# Designing a minibinder against beta-galactosidase 14-like

The site on this Brassiceae protein, beta-galactosidase 14-like, poses a problem of mixed chemistry. Nonpolar side chains lie among polar loops and charged helical residues. A binder must cover the greasy surface without burying polar groups that lack a partner.

Target sequence, possibly a single domain: MDTSHSRRRGYIFLLVLSYSSVLGLASNMNISSNDARGNKTDSFFEDQYAYTHYGTDMGKEYIICAESTMESPWVLGCNKSKEVFTKINFADYGDPSGKCEHYRHGNCGAEAALKVAKKNCVGKNICVFMTSDEMFGASHCNKEAKFFIQLTCKKA

Starting binder, 93 residues: MAKFNPDGFLAVRVNASELTEEVIREAFEEAGLSSEDNPVESIELLGKKPVYNDDGDPVLAEIYRVKIGDNEYYAVAILVRSGIFEFLIFKKR

All structures and outcomes here are computational predictions, not assay results. Each step changes the working design, the best binder so far, and is compared with it.

At the start, binder I63, Y74, V76 and F90 gather around target P73. Binder V51 rests on target I126, and Y52 on target K80 and S81. Binder D7 and R93 form salt bridges with target K119 and D133, respectively.

## Step 1: K48->H

Versus the working design, K48->H is predicted to bind about equally well. Neither lysine nor histidine at this second-strand position keeps contact with the target, which may explain the tolerance, although the binder docks differently. The working design keeps K48.

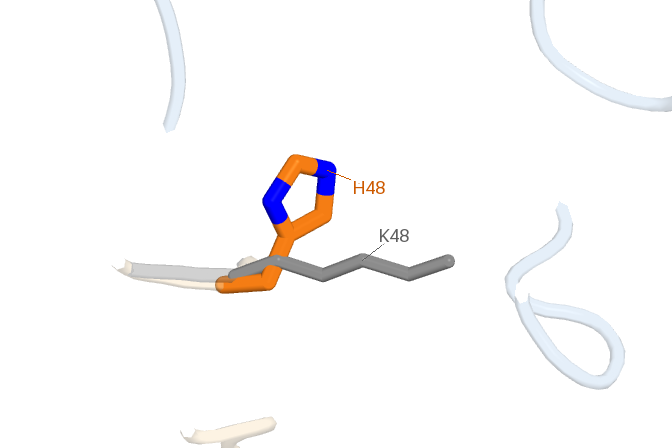
K48->H, with the old binder overlaid on the new pose; close-ups show old side chains in gray, new in orange and target residues in blue, though none is near enough here. Each close-up shows one of several predicted models, with close polar atoms joined by dashes; the text counts only contacts that most of the models share.

## Step 2: P50->Y and V76->F

After P50->Y and V76->F, the binder is expected to bind far more loosely. Previously, P50 in the second strand has no stable contact, while V76 in the fourth touches target P73. The variant cannot be placed reliably. Either aromatic ring could crowd the interface, but their effects cannot be separated. Both changes are dropped.

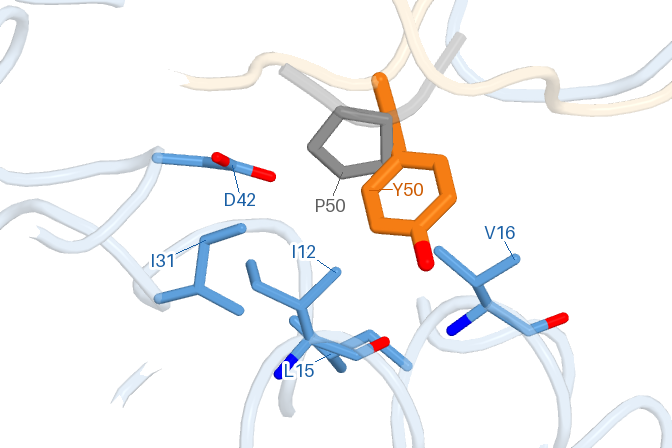
P50->Y overlaid on the earlier pose, with target I12, L15, V16, I31 and D42.

## Step 3: V76->L

Variant V76->L behaves in the model as a severely compromised binder. Leucine gives up valine's contact with target P73 and meets target V75 and V128 as the binder moves. It is only one carbon larger, but it branches farther from the backbone, suggesting that shape matters beyond greasiness. Valine stays.

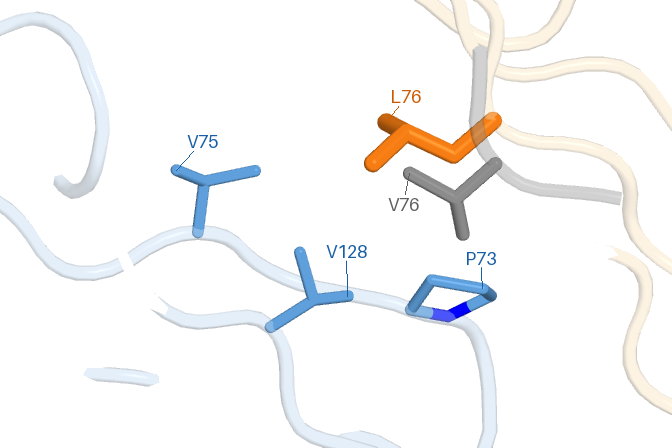
V76->L with target P73, V75 and V128.

## Step 4: Y52->R

The complex with the Y52->R variant is predicted to hold together much less tightly than the working design's. The second-strand tyrosine lies against target K80 and S81; with arginine, no dependable arrangement emerges. Plausibly, a positive charge is unwelcome near target K80 and K82, and the ring's flat surface is missed. Tyrosine stays.

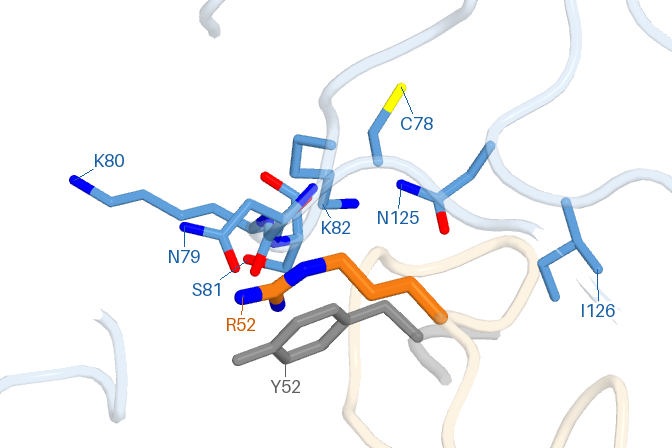
Y52->R overlaid on the earlier pose, with target C78 through K82, N125 and I126.

## Step 5: R93->I

Consider R93->I. It is expected to hurt binding. The binder's terminal arginine pairs with target D133 and leans on E134. Isoleucine still touches E134 in a different docking arrangement, but cannot form a salt bridge. This acidic patch appears to prefer a positive partner, and R93 is kept.

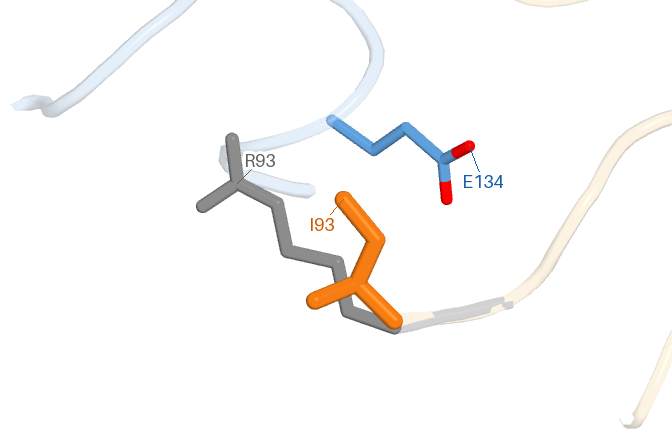
R93->I beside target E134, with the old binder overlaid on the new pose.

## Step 6: A61->Q

In terms of predicted binding, A61->Q is a large step backward. This third-strand alanine only grazes target V75, and the glutamine variant finds no reliable placement. A longer, polar side chain may lack both room and hydrogen-bond partners here, so a light contact need not mean free space. Alanine stays.

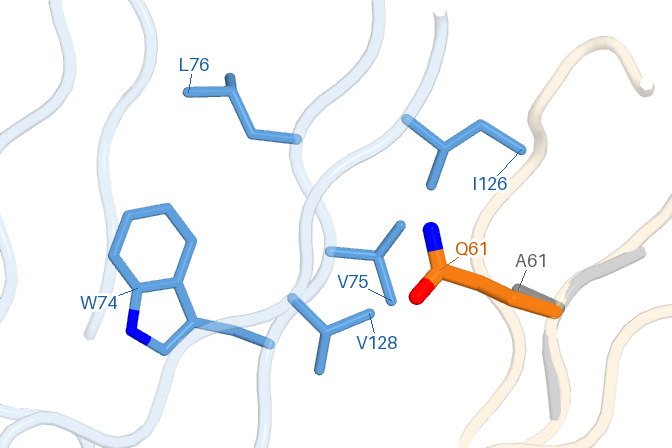
A61->Q overlaid on the earlier pose, with target W74, V75, L76, I126 and V128.

## Step 7: V76->M

Versus the working design, V76->M is predicted to bind far worse. Methionine keeps the contact with target P73 and adds V75 and V128. However, the binder shifts, separating its V51 from target I126 and its Y52 from target K80. Like leucine, methionine may reach too far, gaining local contact at the expense of the wider fit. It is discarded.

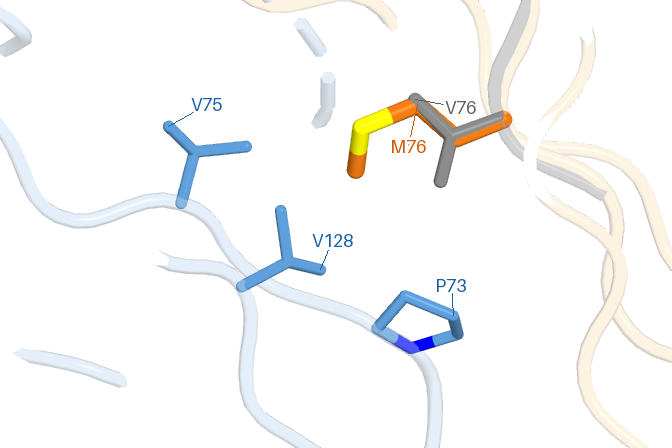
V76->M with target P73, V75 and V128, the old binder overlaid on the new pose.

## Step 8: L46->K and K49->A

After L46->K and K49->A, the binder is predicted to bind more loosely. Both sit in the second strand. L46 brushes target F44, F45 and S72, whereas its replacement only skims target N28 in the adjusted pose. Position 49 touches target V75 as either lysine or alanine. Reduced nonpolar coverage at either position could be responsible, and neither change is kept.

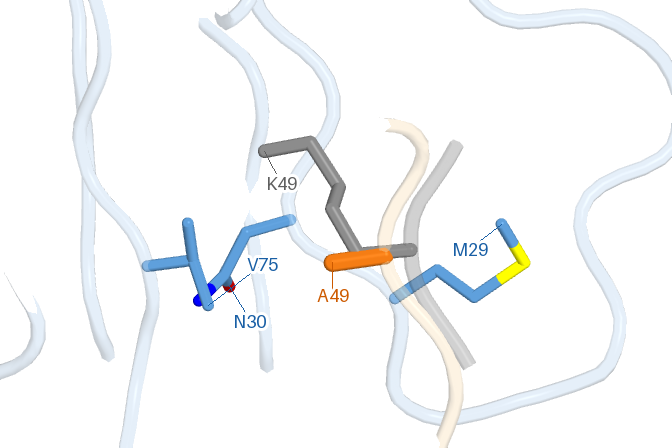
K49->A with target M29, N30 and V75, the old binder overlaid on the new pose.

## Step 9: P58->F

Variant P58->F is modelled as a weaker binder. The third-strand proline makes glancing contact with target V16, while phenylalanine finds no lasting partner and the binder docks differently. The contacts explain little, though losing proline's backbone restraint could matter. P58 remains.

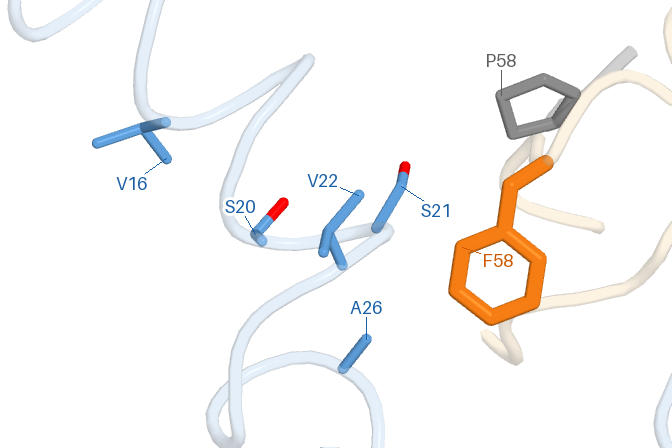
P58->F with target V16, S20, S21, V22 and A26.

## Step 10: V76->S

The V76->S complex is computed to be far less tight than the working design's. Valine's nonpolar contact with target P73 gives way to a small hydroxyl-bearing side chain, and the pose becomes uncertain. With leucine and methionine also faring badly, the position seems to need valine's compact, nonpolar shape, whose branching also suits a strand. Valine is retained.

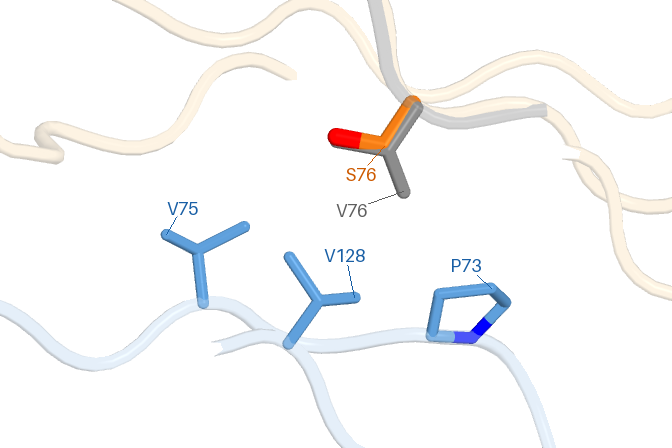
V76->S overlaid on the earlier pose, with target P73, V75 and V128.

## Step 11: F9->W and Y74->H

Now take F9->W with Y74->H. Together they are predicted to hurt binding badly. The binder reorients, and loop position 9 trades a faint touch on target N120 for packing against M135. In the fourth strand, histidine keeps tyrosine's contacts with target S72 and P73 but loses M130. The smaller, more polar ring may cover this patch poorly, though tryptophan could equally be responsible. Both are dropped.

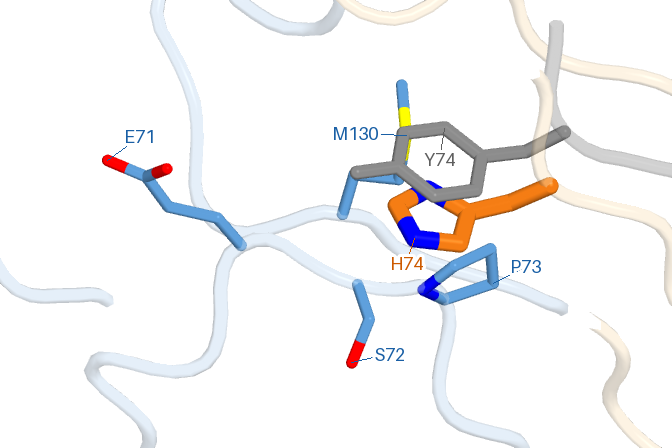
Y74->H with target E71, S72, P73 and M130.

## Step 12: Y52->D and I63->K

For predicted binding, Y52->D with I63->K is a step backward. Aspartate loses target K80 but stays against S81 and hydrogen-bonds to its backbone. In the third strand, lysine keeps isoleucine's contact with target P73, reaches F44, and hydrogen-bonds to S72 and the P73 backbone. As the binder moves, its F9 meets target N120 and M135, and its D55 gains a backbone hydrogen bond to target K82.

These gains may not repay the cost of stripping water from new charges and losing tyrosine's ring. Neither change is isolated, and neither is kept.

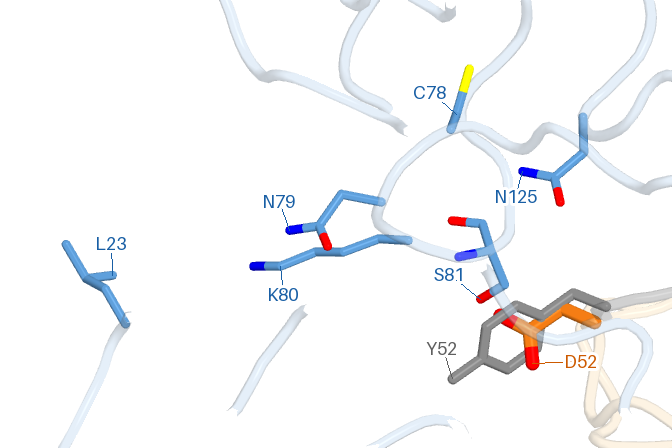
Y52->D with target L23, C78 through S81, and N125.

## Step 13: G56->Y

Versus the working design, G56->Y is expected to bind much worse. This third-strand glycine sits lightly against target S81 and K82; the tyrosine variant has no trustworthy pose. Glycine may permit a close approach or a backbone bend that tyrosine cannot, and it is retained.

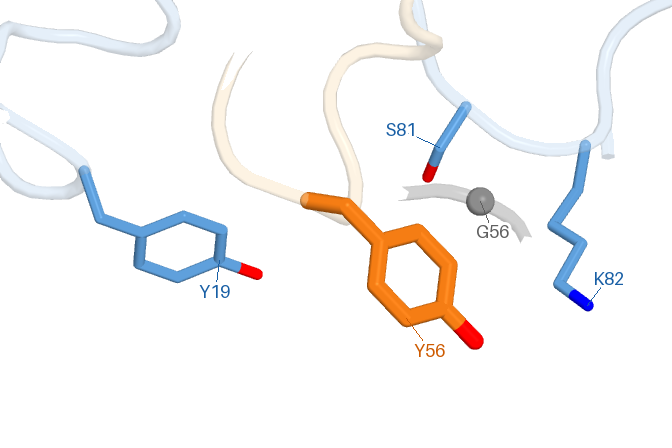
G56->Y overlaid on the earlier pose, with target Y19, S81 and K82.

## Step 14: V51->Y

After V51->Y, the binder is predicted to bind far more loosely. Both side chains touch target I126 from the second strand, but the tyrosine variant docks differently. The ring probably needs more room than the earlier arrangement offers. V51 stays.

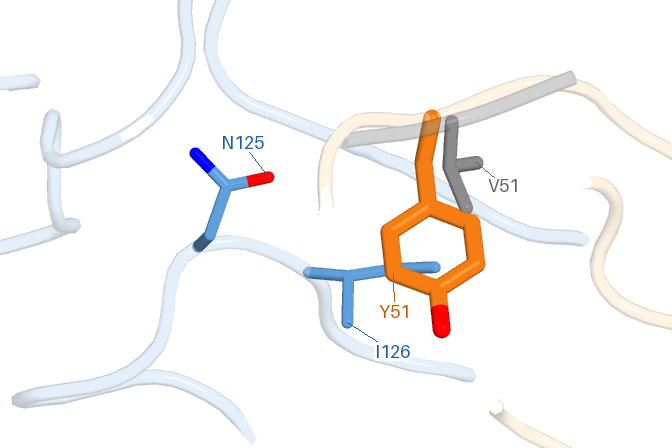
V51->Y with target N125 and I126, the old binder overlaid on the new pose.

## Step 15: S17->K and S82->K

The variant with S17->K and S82->K behaves in the model as an improved binder. Neither loop position holds a target contact before or after. The binder nevertheless resettles: its Y52 and N53 gain backbone hydrogen bonds to target N125, and D55 to target K82, while I63 leaves target P73. The effect appears indirect, perhaps through charge or loop shape, and neither lysine can be credited alone. Both enter the working design.

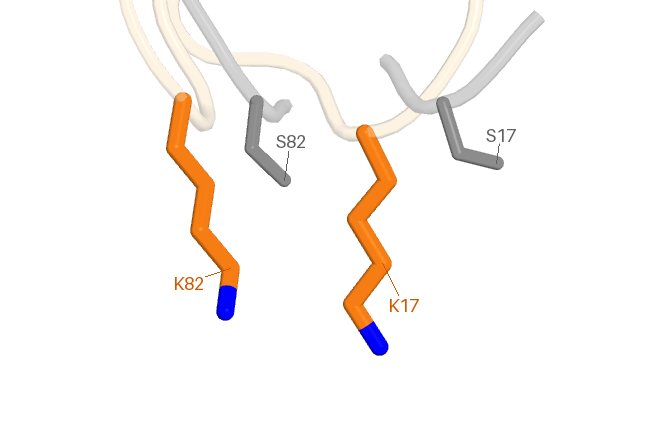
S17->K and S82->K, with no target residue near enough to draw.

## Step 16: L88->F

The L88->F complex is predicted to be tighter than the working design's. Both residues contact target V128 from the fifth strand, but the broader ring may cover it better. With a shift in position, binder K49 hydrogen-bonds to the target V75 backbone and F90 reaches target F129. Meanwhile, binder Y74 leaves target S72 and V76 leaves target P73, so that particular contact is evidently not valine's whole role. F88 is carried forward.

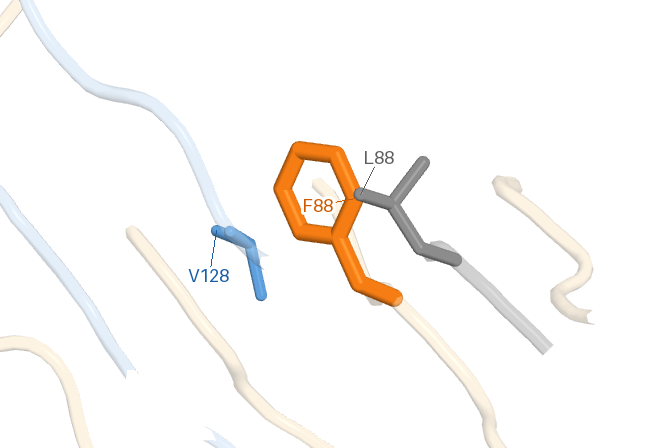
L88->F with target V128.

## Step 17: G47->R

Next comes G47->R. It is predicted to help binding. Glycine in the second strand hardly reaches target F45, whereas arginine lies along target M70 and hydrogen-bonds to S72 and the P73 backbone. Its long stem and hydrogen-donating tip seem suited to this partly greasy, partly polar loop.

The binder moves again, restoring Y74 against target S72 and V76 against target P73, and pairing K92 with target E71. Binder D7, L46 and P50 lose packing against target K119, F45 and M29, respectively. R47 joins the working design.

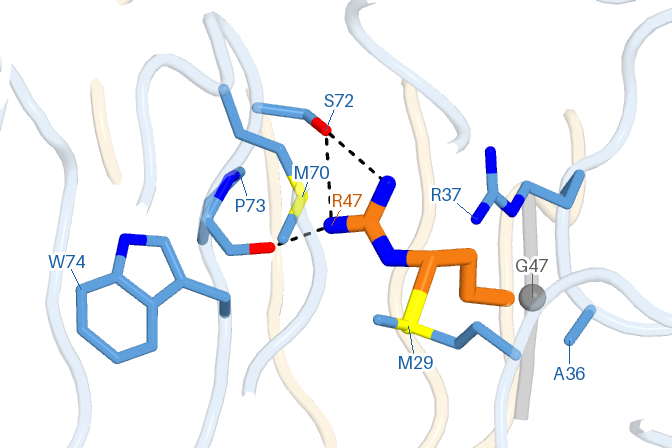
G47->R with target M29, A36, R37, M70, S72, P73 and W74.

## Step 18: P6->S

In terms of predicted binding, P6->S is neither a clear gain nor a loss. The loop proline grazes target E134; serine grazes E134 and K119 as the binder adjusts. Such marginal contacts probably contribute little, and P6 stays.

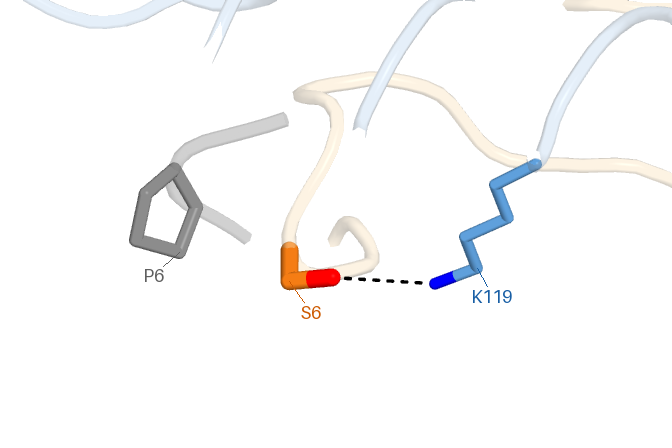
P6->S beside target K119, with the old binder overlaid on the new pose.

## What this target wants

The best design comes from step 17 and carries S17->K, G47->R, S82->K and L88->F. It is predicted to bind far better than the start, with a confidently modelled interface.

Final binder: MAKFNPDGFLAVRVNAKELTEEVIREAFEEAGLSSEDNPVESIELLRKKPVYNDDGDPVLAEIYRVKIGDNEYYAVAILVRKGIFEFFIFKKR

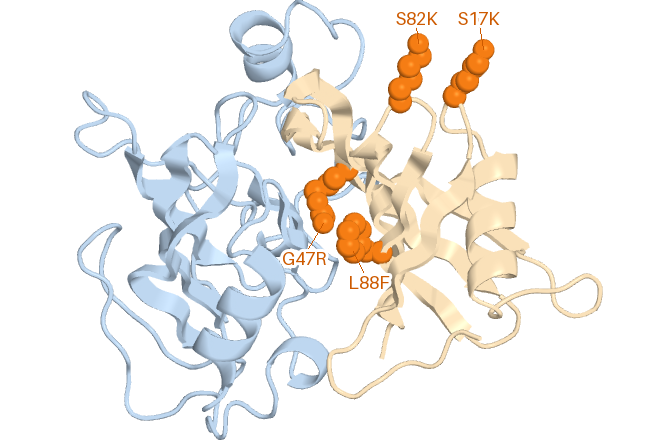
The final complex, with the target pale blue, the binder pale orange and side chains that differ from the start as orange spheres.

The predictions favor a closely fitted nonpolar center. Binder V76 meets target P73 and V128, V51 and I78 meet I126, and A61 meets V75. Aromatic Y74, F88 and F90 together cover target P73, V128, M130 and M135, although F90 and I78 are never varied.

Around that center, the models favor specific polar partners. Binder R47 engages target M70, S72 and P73, while Y52 lies along target N79 through S81. Backbone hydrogen bonds link binder Y52 and N53 to target N125, and G56 to target S81. Binder D7, K92 and R93 pair with target K119, E71 and E134, respectively. Lysines at binder 17 and 82 are favored as a pair, without direct contact.

The predictions argue against enlarging binder V51, G56 or A61, replacing V76 with a longer or polar residue, swapping P58 for phenylalanine, putting arginine at 52, or making R93 nonpolar. They favor side chains that preserve the fit of the whole binding face over those that merely add local contacts.